# Side-chain swaps in a minibinder against a DUF4160 domain-containing protein

The target is a DUF4160 domain-containing protein from Thermaceae.

Target sequence: MPSRRIGGLRVWIYFNDHRPPHVHVQIGNSEVVFSLSVDGEPIGIREIRGNVKNGEVVRALEMVRQNNDSLLEWWREIHGDC

Starting binder sequence: MEEEIEIIDVNPEWVLVRADLEEGEEIVFENGDETRTYRAPPGLYYMVPRKSDPSKEVRAYKRRAPQ

Modelled complex:
């Protein structure tokens, strides 16, 4: 699976995944799945695997917000525009 | 009807809410006199943009989206 480090956080997208666009972020020993904003939707957290602190969640959400367009571009490189 | 949802954090640019949103539900966000409705995938937390005066009171609800 391809991964990048963004804002000090490891981010990845699985090849064998699809809609809605989402990214996985490593936070300590935990993994959080973020929904990306496509049509003016709020960015959200789809799933948390493990335990995370609120401050960690807010920091990761802000990173995703700041990078939403580039993360969507990356998603589409992997999965296409469908 | 509408169910009020918890606001976790607030700043001038956005509001973080804990919604436990299910398929077919949407978020209703009030900022002063302005109301916005957001559709989103199912999830746990949402970062709702504040596009109005940040000094105004905010409230958030979830409801079944119309078909």
């Amino acid at each position: 699976m391809p991964s990048r480090r963004i804002g000090g956080l490891r981010v990845w997208i699985y090849f064998n995944d699809h809609r809605p666009p989402h990214v996985h972020v490593q936070i300590g020993n935990s993994e959080v799945v973020f929904s990306l904003s496509v049509d003016g939707e709020p960015i959200g957290i789809r799933e948390i695997r493990g335990n995370v602190k609120n401050g960690e969640v807010v920091r990761a959400l802000e990173m995703v917000r700041q990078n939403n367009d580039s993360l969507l571009e990356w998603w589409r490189e992997i999965h296409g525009d469908c | 009807m509408e169910e009020e949802i918890e606001i976790i954090d607030v700043n001038p640019e956005w509001v973080l809410v804990r919604a436990d949103l299910e398929e077919g539900e949407e978020i209703v966000f009030e900022n002063g006199d302005e109301t916005r409705t957001y559709r989103a995938p199912p999830g746990l937390y949402y970062m709702v943009p504040r596009k109005s005066d940040p000094s105004k009171e905010v409230r958030a609800y979830k409801r079944r989206a119309p078909q």

All structures and binding changes described here are computed predictions, not laboratory measurements.

## Round 1: tryptophan in place of Asp9, asparagine in place of Glu13, phenylalanine in place of Leu44, valine in place of Met47

For these binder swaps, the model expects binding to fall sharply. In the starting design, Glu13 forms a salt bridge with target Arg65, Leu44 hydrogen-bonds through its backbone to target Ile45, and Met47 rests against the target's helical Leu61, Glu62 and Arg65. The variant has no reliable placement, and no single swap can be blamed.

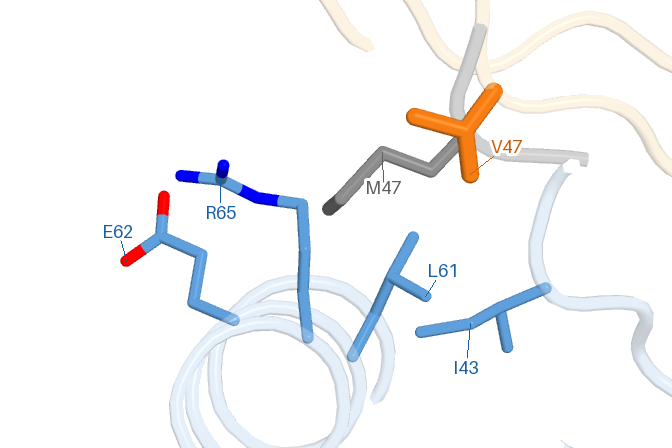
Valine in place of Met47 near target Ile43, Leu61, Glu62 and Arg65, with the old side chain gray, the new one orange and target residues blue. Dashes in these pictures mark polar contacts in a single prediction; the discussion ignores those that don't recur across predictions.

## Round 2: glycine in place of Ala40, aspartate in place of Gly43

This pair pushes predicted binding steeply downward. Both binder loop residues originally graze the target, Ala40 at Glu41 and Pro42, Gly43 at Ile45 and Arg46. The variant's position is uncertain; added flexibility at 40 or crowding at 43 might be responsible.

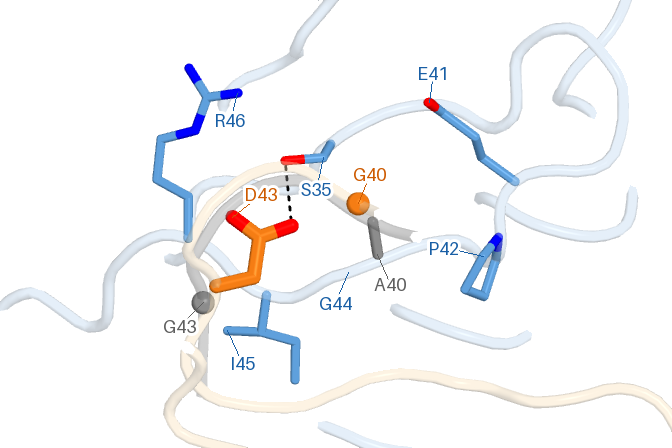
Glycine in place of Ala40 and aspartate in place of Gly43, near target Glu41, Pro42, Ile45 and Arg46.

## Round 3: asparagine in place of Tyr38, lysine in place of Leu44

The predicted verdict on these swaps is greatly reduced binding. Binder Tyr38 normally leans on target Pro42, a ring-to-ring contact that a small amide would struggle to reproduce. However, the variant cannot be docked confidently, and the charge added at 44 may also contribute.

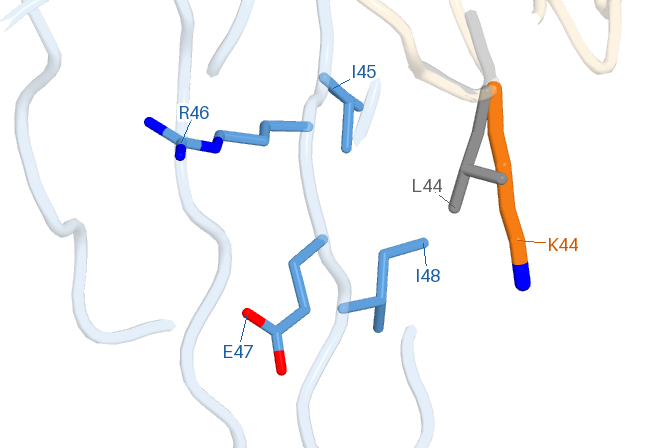
Lysine in place of Leu44, overlaid on the earlier pose beside target Ile45, Arg46, Glu47 and Ile48.

## Round 4: glutamate in place of Met47

Judged against the current lead, still the starting design, this variant's modelled hold is far looser. Binder Met47 bonds to the backbone of target Ile43 and extends toward Leu61, Glu62 and Arg65. Glutamate alone leaves no credible pose, probably because a negative charge is ill suited to lying against leucine and another glutamate.

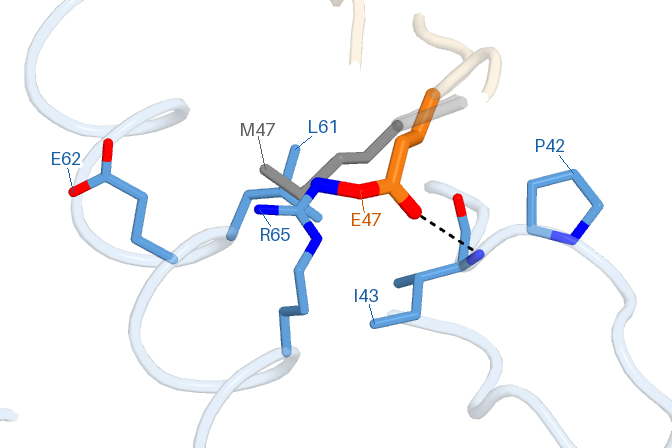
Glutamate in place of Met47, with target Ile43, Leu61, Glu62 and Arg65.

## Round 5: glutamate in place of Trp14, asparagine in place of Arg39, tryptophan in place of Gly43, isoleucine in place of Leu44

The binder with these swaps is a much weaker predicted hit than the current lead. Its original Trp14 covers target Val58 and hydrogen-bonds to Glu62, whereas glutamate offers little nonpolar surface and could repel that acid. Bulk at 43 is another suspect, but without a dependable pose the causes remain entangled.

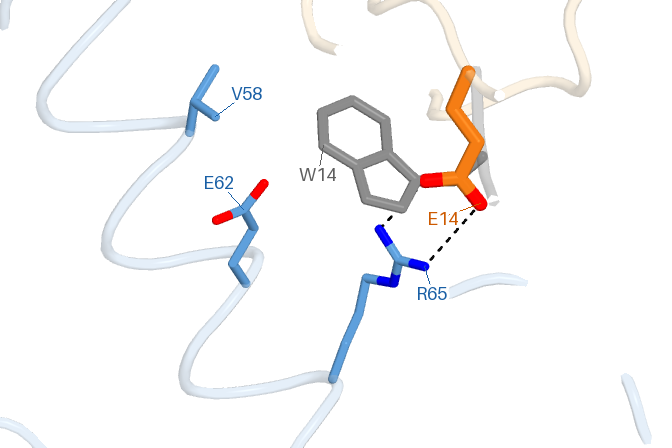
Glutamate in place of Trp14, with target Val58, Glu62 and Arg65.

## Round 6: isoleucine in place of Phe29

The model classes this swap as affinity-enhancing, and the variant becomes the current lead. Neither side chain at this binder strand position touches the target consistently, so contacts do not explain the gain. An adjustment within the binder's fold is possible.

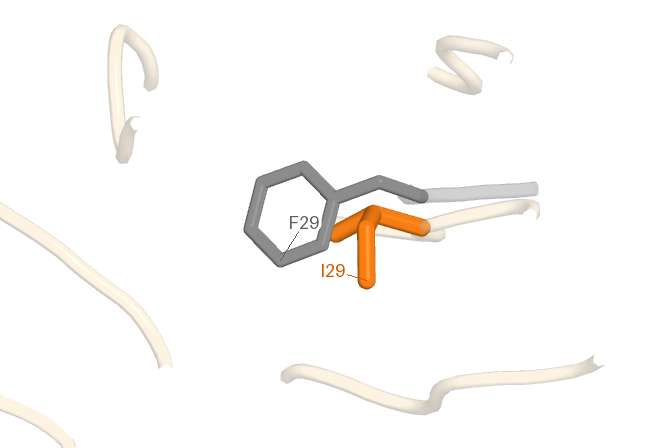
Isoleucine in place of Phe29, with no target residue close enough to draw.

## Round 7: glycine in place of Asn11, phenylalanine in place of Leu44, methionine in place of Tyr45, threonine in place of Val48

For this combination, the model expects binding to fall. Binder Phe44 adds packing against target Ile45 and Ile48, while Met45 still meets target Ile45 and Thr48 still meets target Pro42. Only the faint contact of Asn11 with target Glu62 disappears. The contacts leave the decline unexplained, showing that more packing need not improve a prediction.

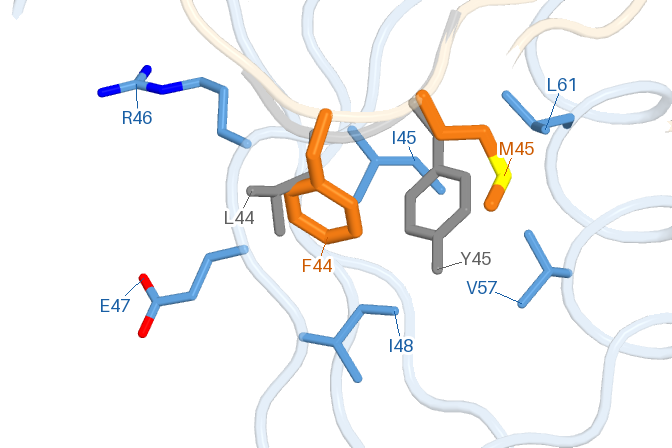
Phenylalanine in place of Leu44 and methionine in place of Tyr45, near target Ile45, Glu47 and Ile48.

## Round 8: arginine in place of Pro41, asparagine in place of Leu44

Together, these swaps drive predicted binding far downward. In the current lead, binder Pro41 sits against target Pro20 and Leu44 against target Glu47. Both become polar, and the loop loses proline's rigidity. Either change could underlie the failure to find a convincing pose.

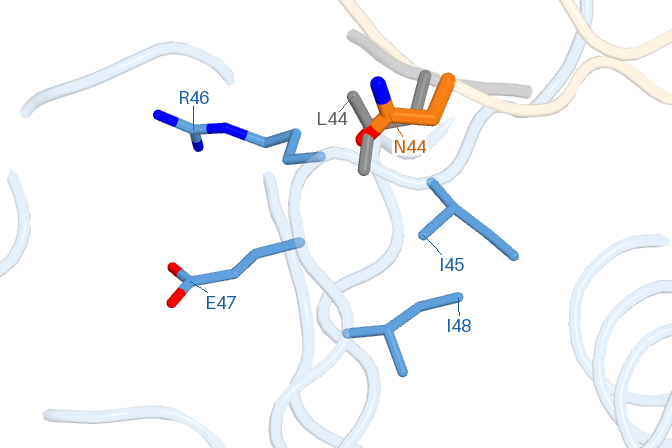
Asparagine in place of Leu44, beside target Ile45, Arg46, Glu47 and Ile48.

## Round 9: leucine in place of Ile5, isoleucine in place of Asp9

The computed verdict on this pair is improved binding, and both swaps are carried forward. Binder Asp9 only brushes target Val58, but isoleucine settles against both Val58 and Asn54. Binder Trp14 also gains contact with target Leu61, and Met47 with target Ile43. Better nonpolar coverage of the helix is a plausible cause, although Leu5, which makes no lasting target contact, cannot be excluded.

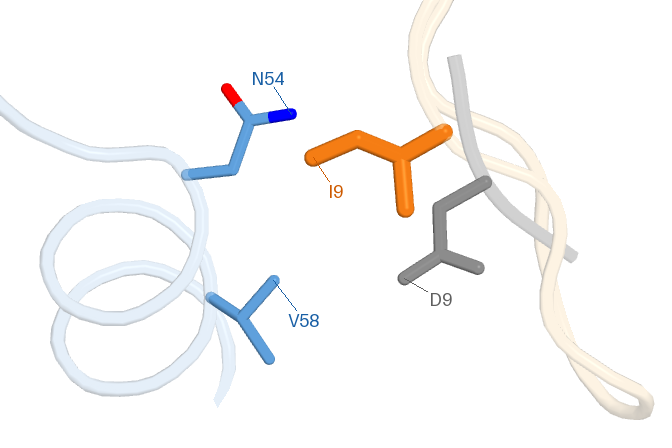
Isoleucine in place of Asp9, with target Asn54 and Val58.

## Round 10: isoleucine in place of Met47

Compared with the current lead, this variant's predicted grip is much looser. Binder Ile47 retains the backbone bond to target Ile43 and touches Leu61, but loses packing on Ile43 and Arg65. Binder Glu13 also loses its salt bridge to Arg65. Nonpolar character alone is apparently insufficient; methionine's long, unbranched shape seems to matter.

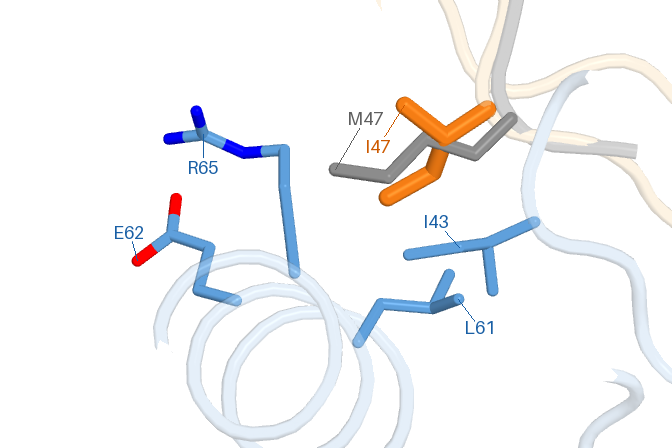
Isoleucine in place of Met47, with target Ile43, Leu61, Glu62 and Arg65.

## Round 11: lysine in place of Arg39

The lysine variant is predicted to be a comparable hit to the current lead and is not retained. Both side chains carry a positive charge, and this binder loop position skims target Glu41 and Pro42 either way.

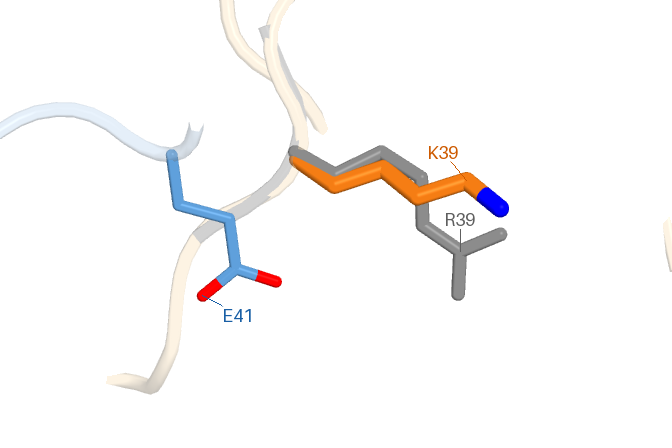
Lysine in place of Arg39, near target Glu41.

## Round 12: leucine in place of Gly43

The model marks this swap as strongly affinity-reducing. Leucine presses against target Ser35, Gly44 and Arg46, but binder Tyr46 loses its contact with Gly44. A side chain here may disturb the neighboring strand's fit, or the loop may need glycine's backbone freedom. Both readings agree with the aspartate and tryptophan variants.

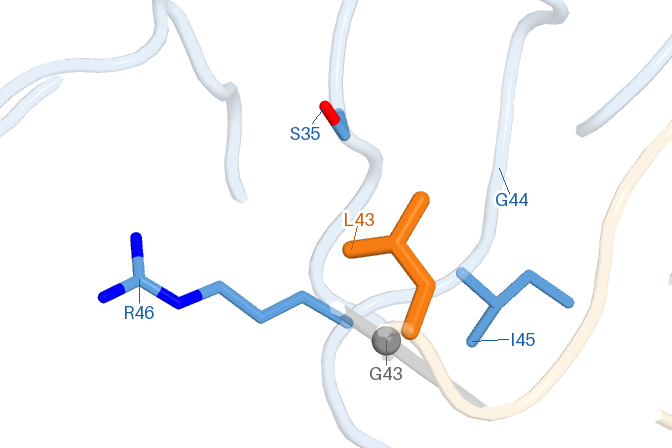
Leucine in place of Gly43, with target Ser35, Gly44, Ile45 and Arg46.

## Round 13: glutamate in place of Asp33, lysine in place of Arg39

For this pair, the model expects binding to hold, and the current lead stands. Both swaps conserve charge. Binder position 33 remains without regular target contact, while 39 keeps its light touch on target Glu41 and Pro42.

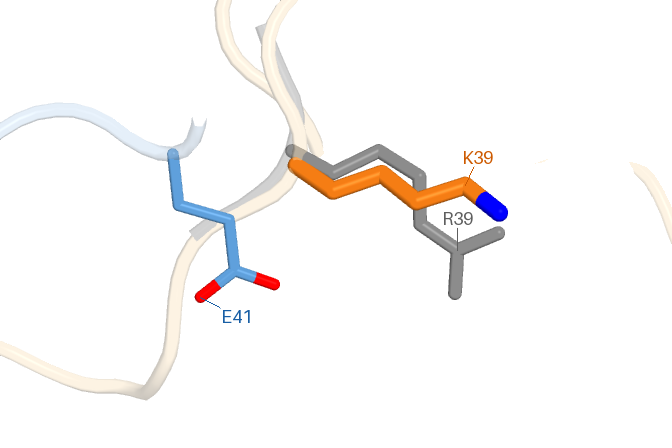
Lysine in place of Arg39, beside target Glu41.

## Round 14: glutamate in place of Asp20, arginine in place of Tyr38, phenylalanine in place of Met47, asparagine in place of Asp53

This set sends predicted binding sharply downward, leaving no trustworthy pose. Binder Asp20 and Asp53 have no stable target contacts, so suspicion falls on removing Tyr38 from target Pro42 and fitting a rigid ring where Met47 meets target Ile43, Leu61 and Arg65. Neither effect is isolated.

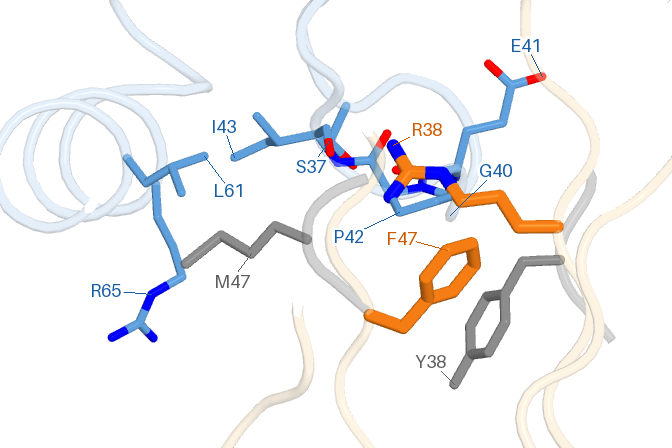
Arginine in place of Tyr38 and phenylalanine in place of Met47, overlaid on the earlier pose near target Pro42, Ile43, Leu61 and Arg65.

## Round 15: phenylalanine in place of Tyr61

The predicted verdict is essentially unchanged binding, and the swap is set aside. It removes a hydroxyl from a binder strand residue that has no persistent target contact in either form.

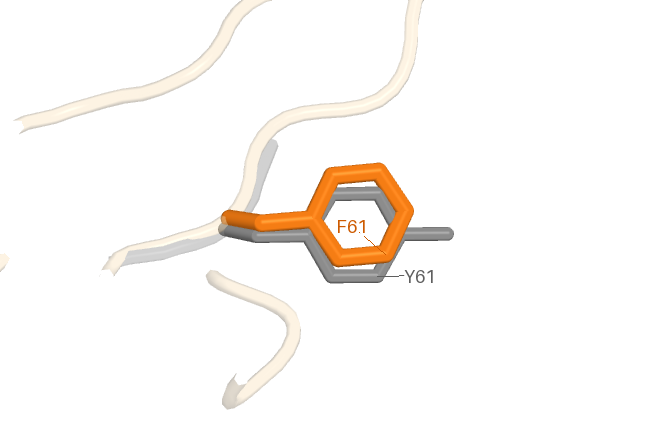
Phenylalanine in place of Tyr61, with no target residue near enough to show.

## Round 16: isoleucine in place of Glu30, glutamate in place of Asp33, lysine in place of Arg39, phenylalanine in place of Tyr61

Judged against the current lead, this variant's modelled hold is firmer, and all four swaps are adopted. Only binder position 39 touches the target, as lightly as before, so contacts offer no explanation. The other three swaps were neutral in earlier rounds, which points to Ile30, perhaps through isoleucine's preference for strands. It is never tested alone, however, and the combination may matter.

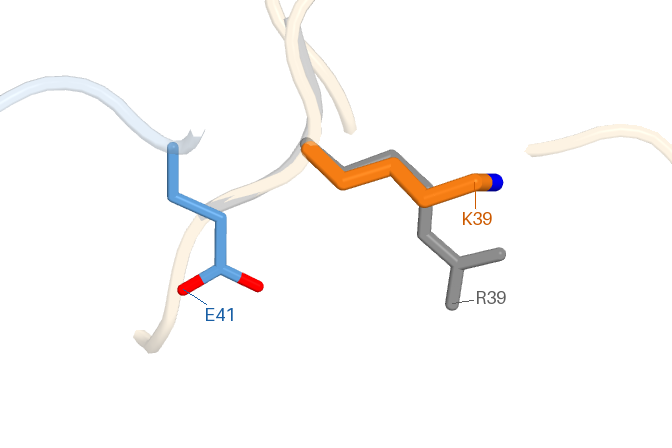
Lysine in place of Arg39, shown with target Glu41.

## Round 17: valine in place of Tyr45

The valine variant is a weaker predicted hit than the current lead. Binder Val45 keeps its backbone bond and packing with target Ile45 but no longer reaches Ile48. Binder Ile9 also loses target Asn54 and Val58, and Trp14 loses target Leu61. The aromatic ring may help seat the wider interface, consistent with the decline of the variant carrying methionine here.

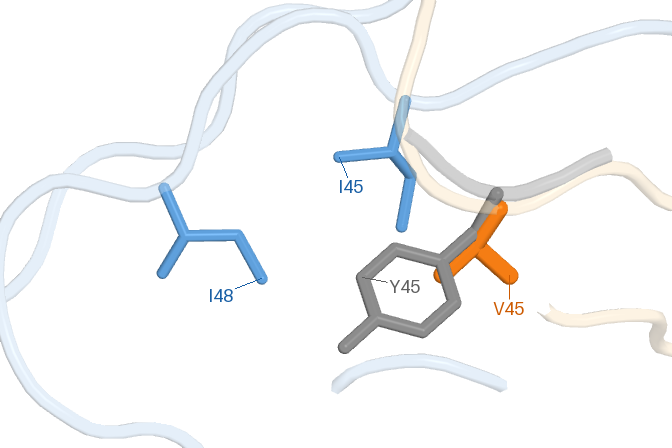
Valine in place of Tyr45, with target Ile45 and Ile48.

## The resulting design

The best design comes from round 16. It carries Leu5, Ile9, Ile29, Ile30, Glu33, Lys39 and Phe61, and has a confidently modelled interface with far better predicted binding than the start.

Final binder sequence: MEEELEIIIVNPEWVLVRADLEEGEEIVIINGEETRTYKAPPGLYYMVPRKSDPSKEVRAFKRRAPQ

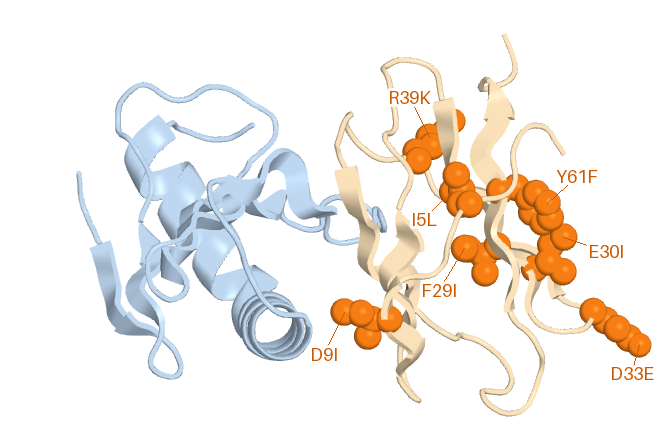
The final complex, with the target pale blue, the binder pale orange and side chains differing from the start as orange spheres.

## What the target wants from a binder

The predictions favor a binder strand paired with the target backbone, through Leu44 and Tyr45 to target Ile45 and through Met47 to target Ile43. Binder position 47 suits a long, flexible, nonpolar side chain reaching target Leu61 and Arg65, and position 45 an aromatic ring spanning target Ile45 and Ile48.

Against the target helix, the favored design places nonpolar Ile9, Trp14 and Leu16 over Val58 and Leu61, with Trp14 hydrogen-bonding to Glu62 and acidic Glu13 pairing with Arg65. Binder Tyr38, Ala40 and Tyr46 surround target Pro42, while binder Pro41 meets target Pro20. These roles rest on modelled contacts rather than individual swaps.

The predictions argue against charge or branching at binder position 47, replacing Gly43, and shrinking Tyr45. Polar residues at 38 and 44 also fare poorly, though only in combinations. Conservative swaps at 33, 39 and 61 are tolerated, and strand positions without direct target contact, such as 29, can still improve predicted binding.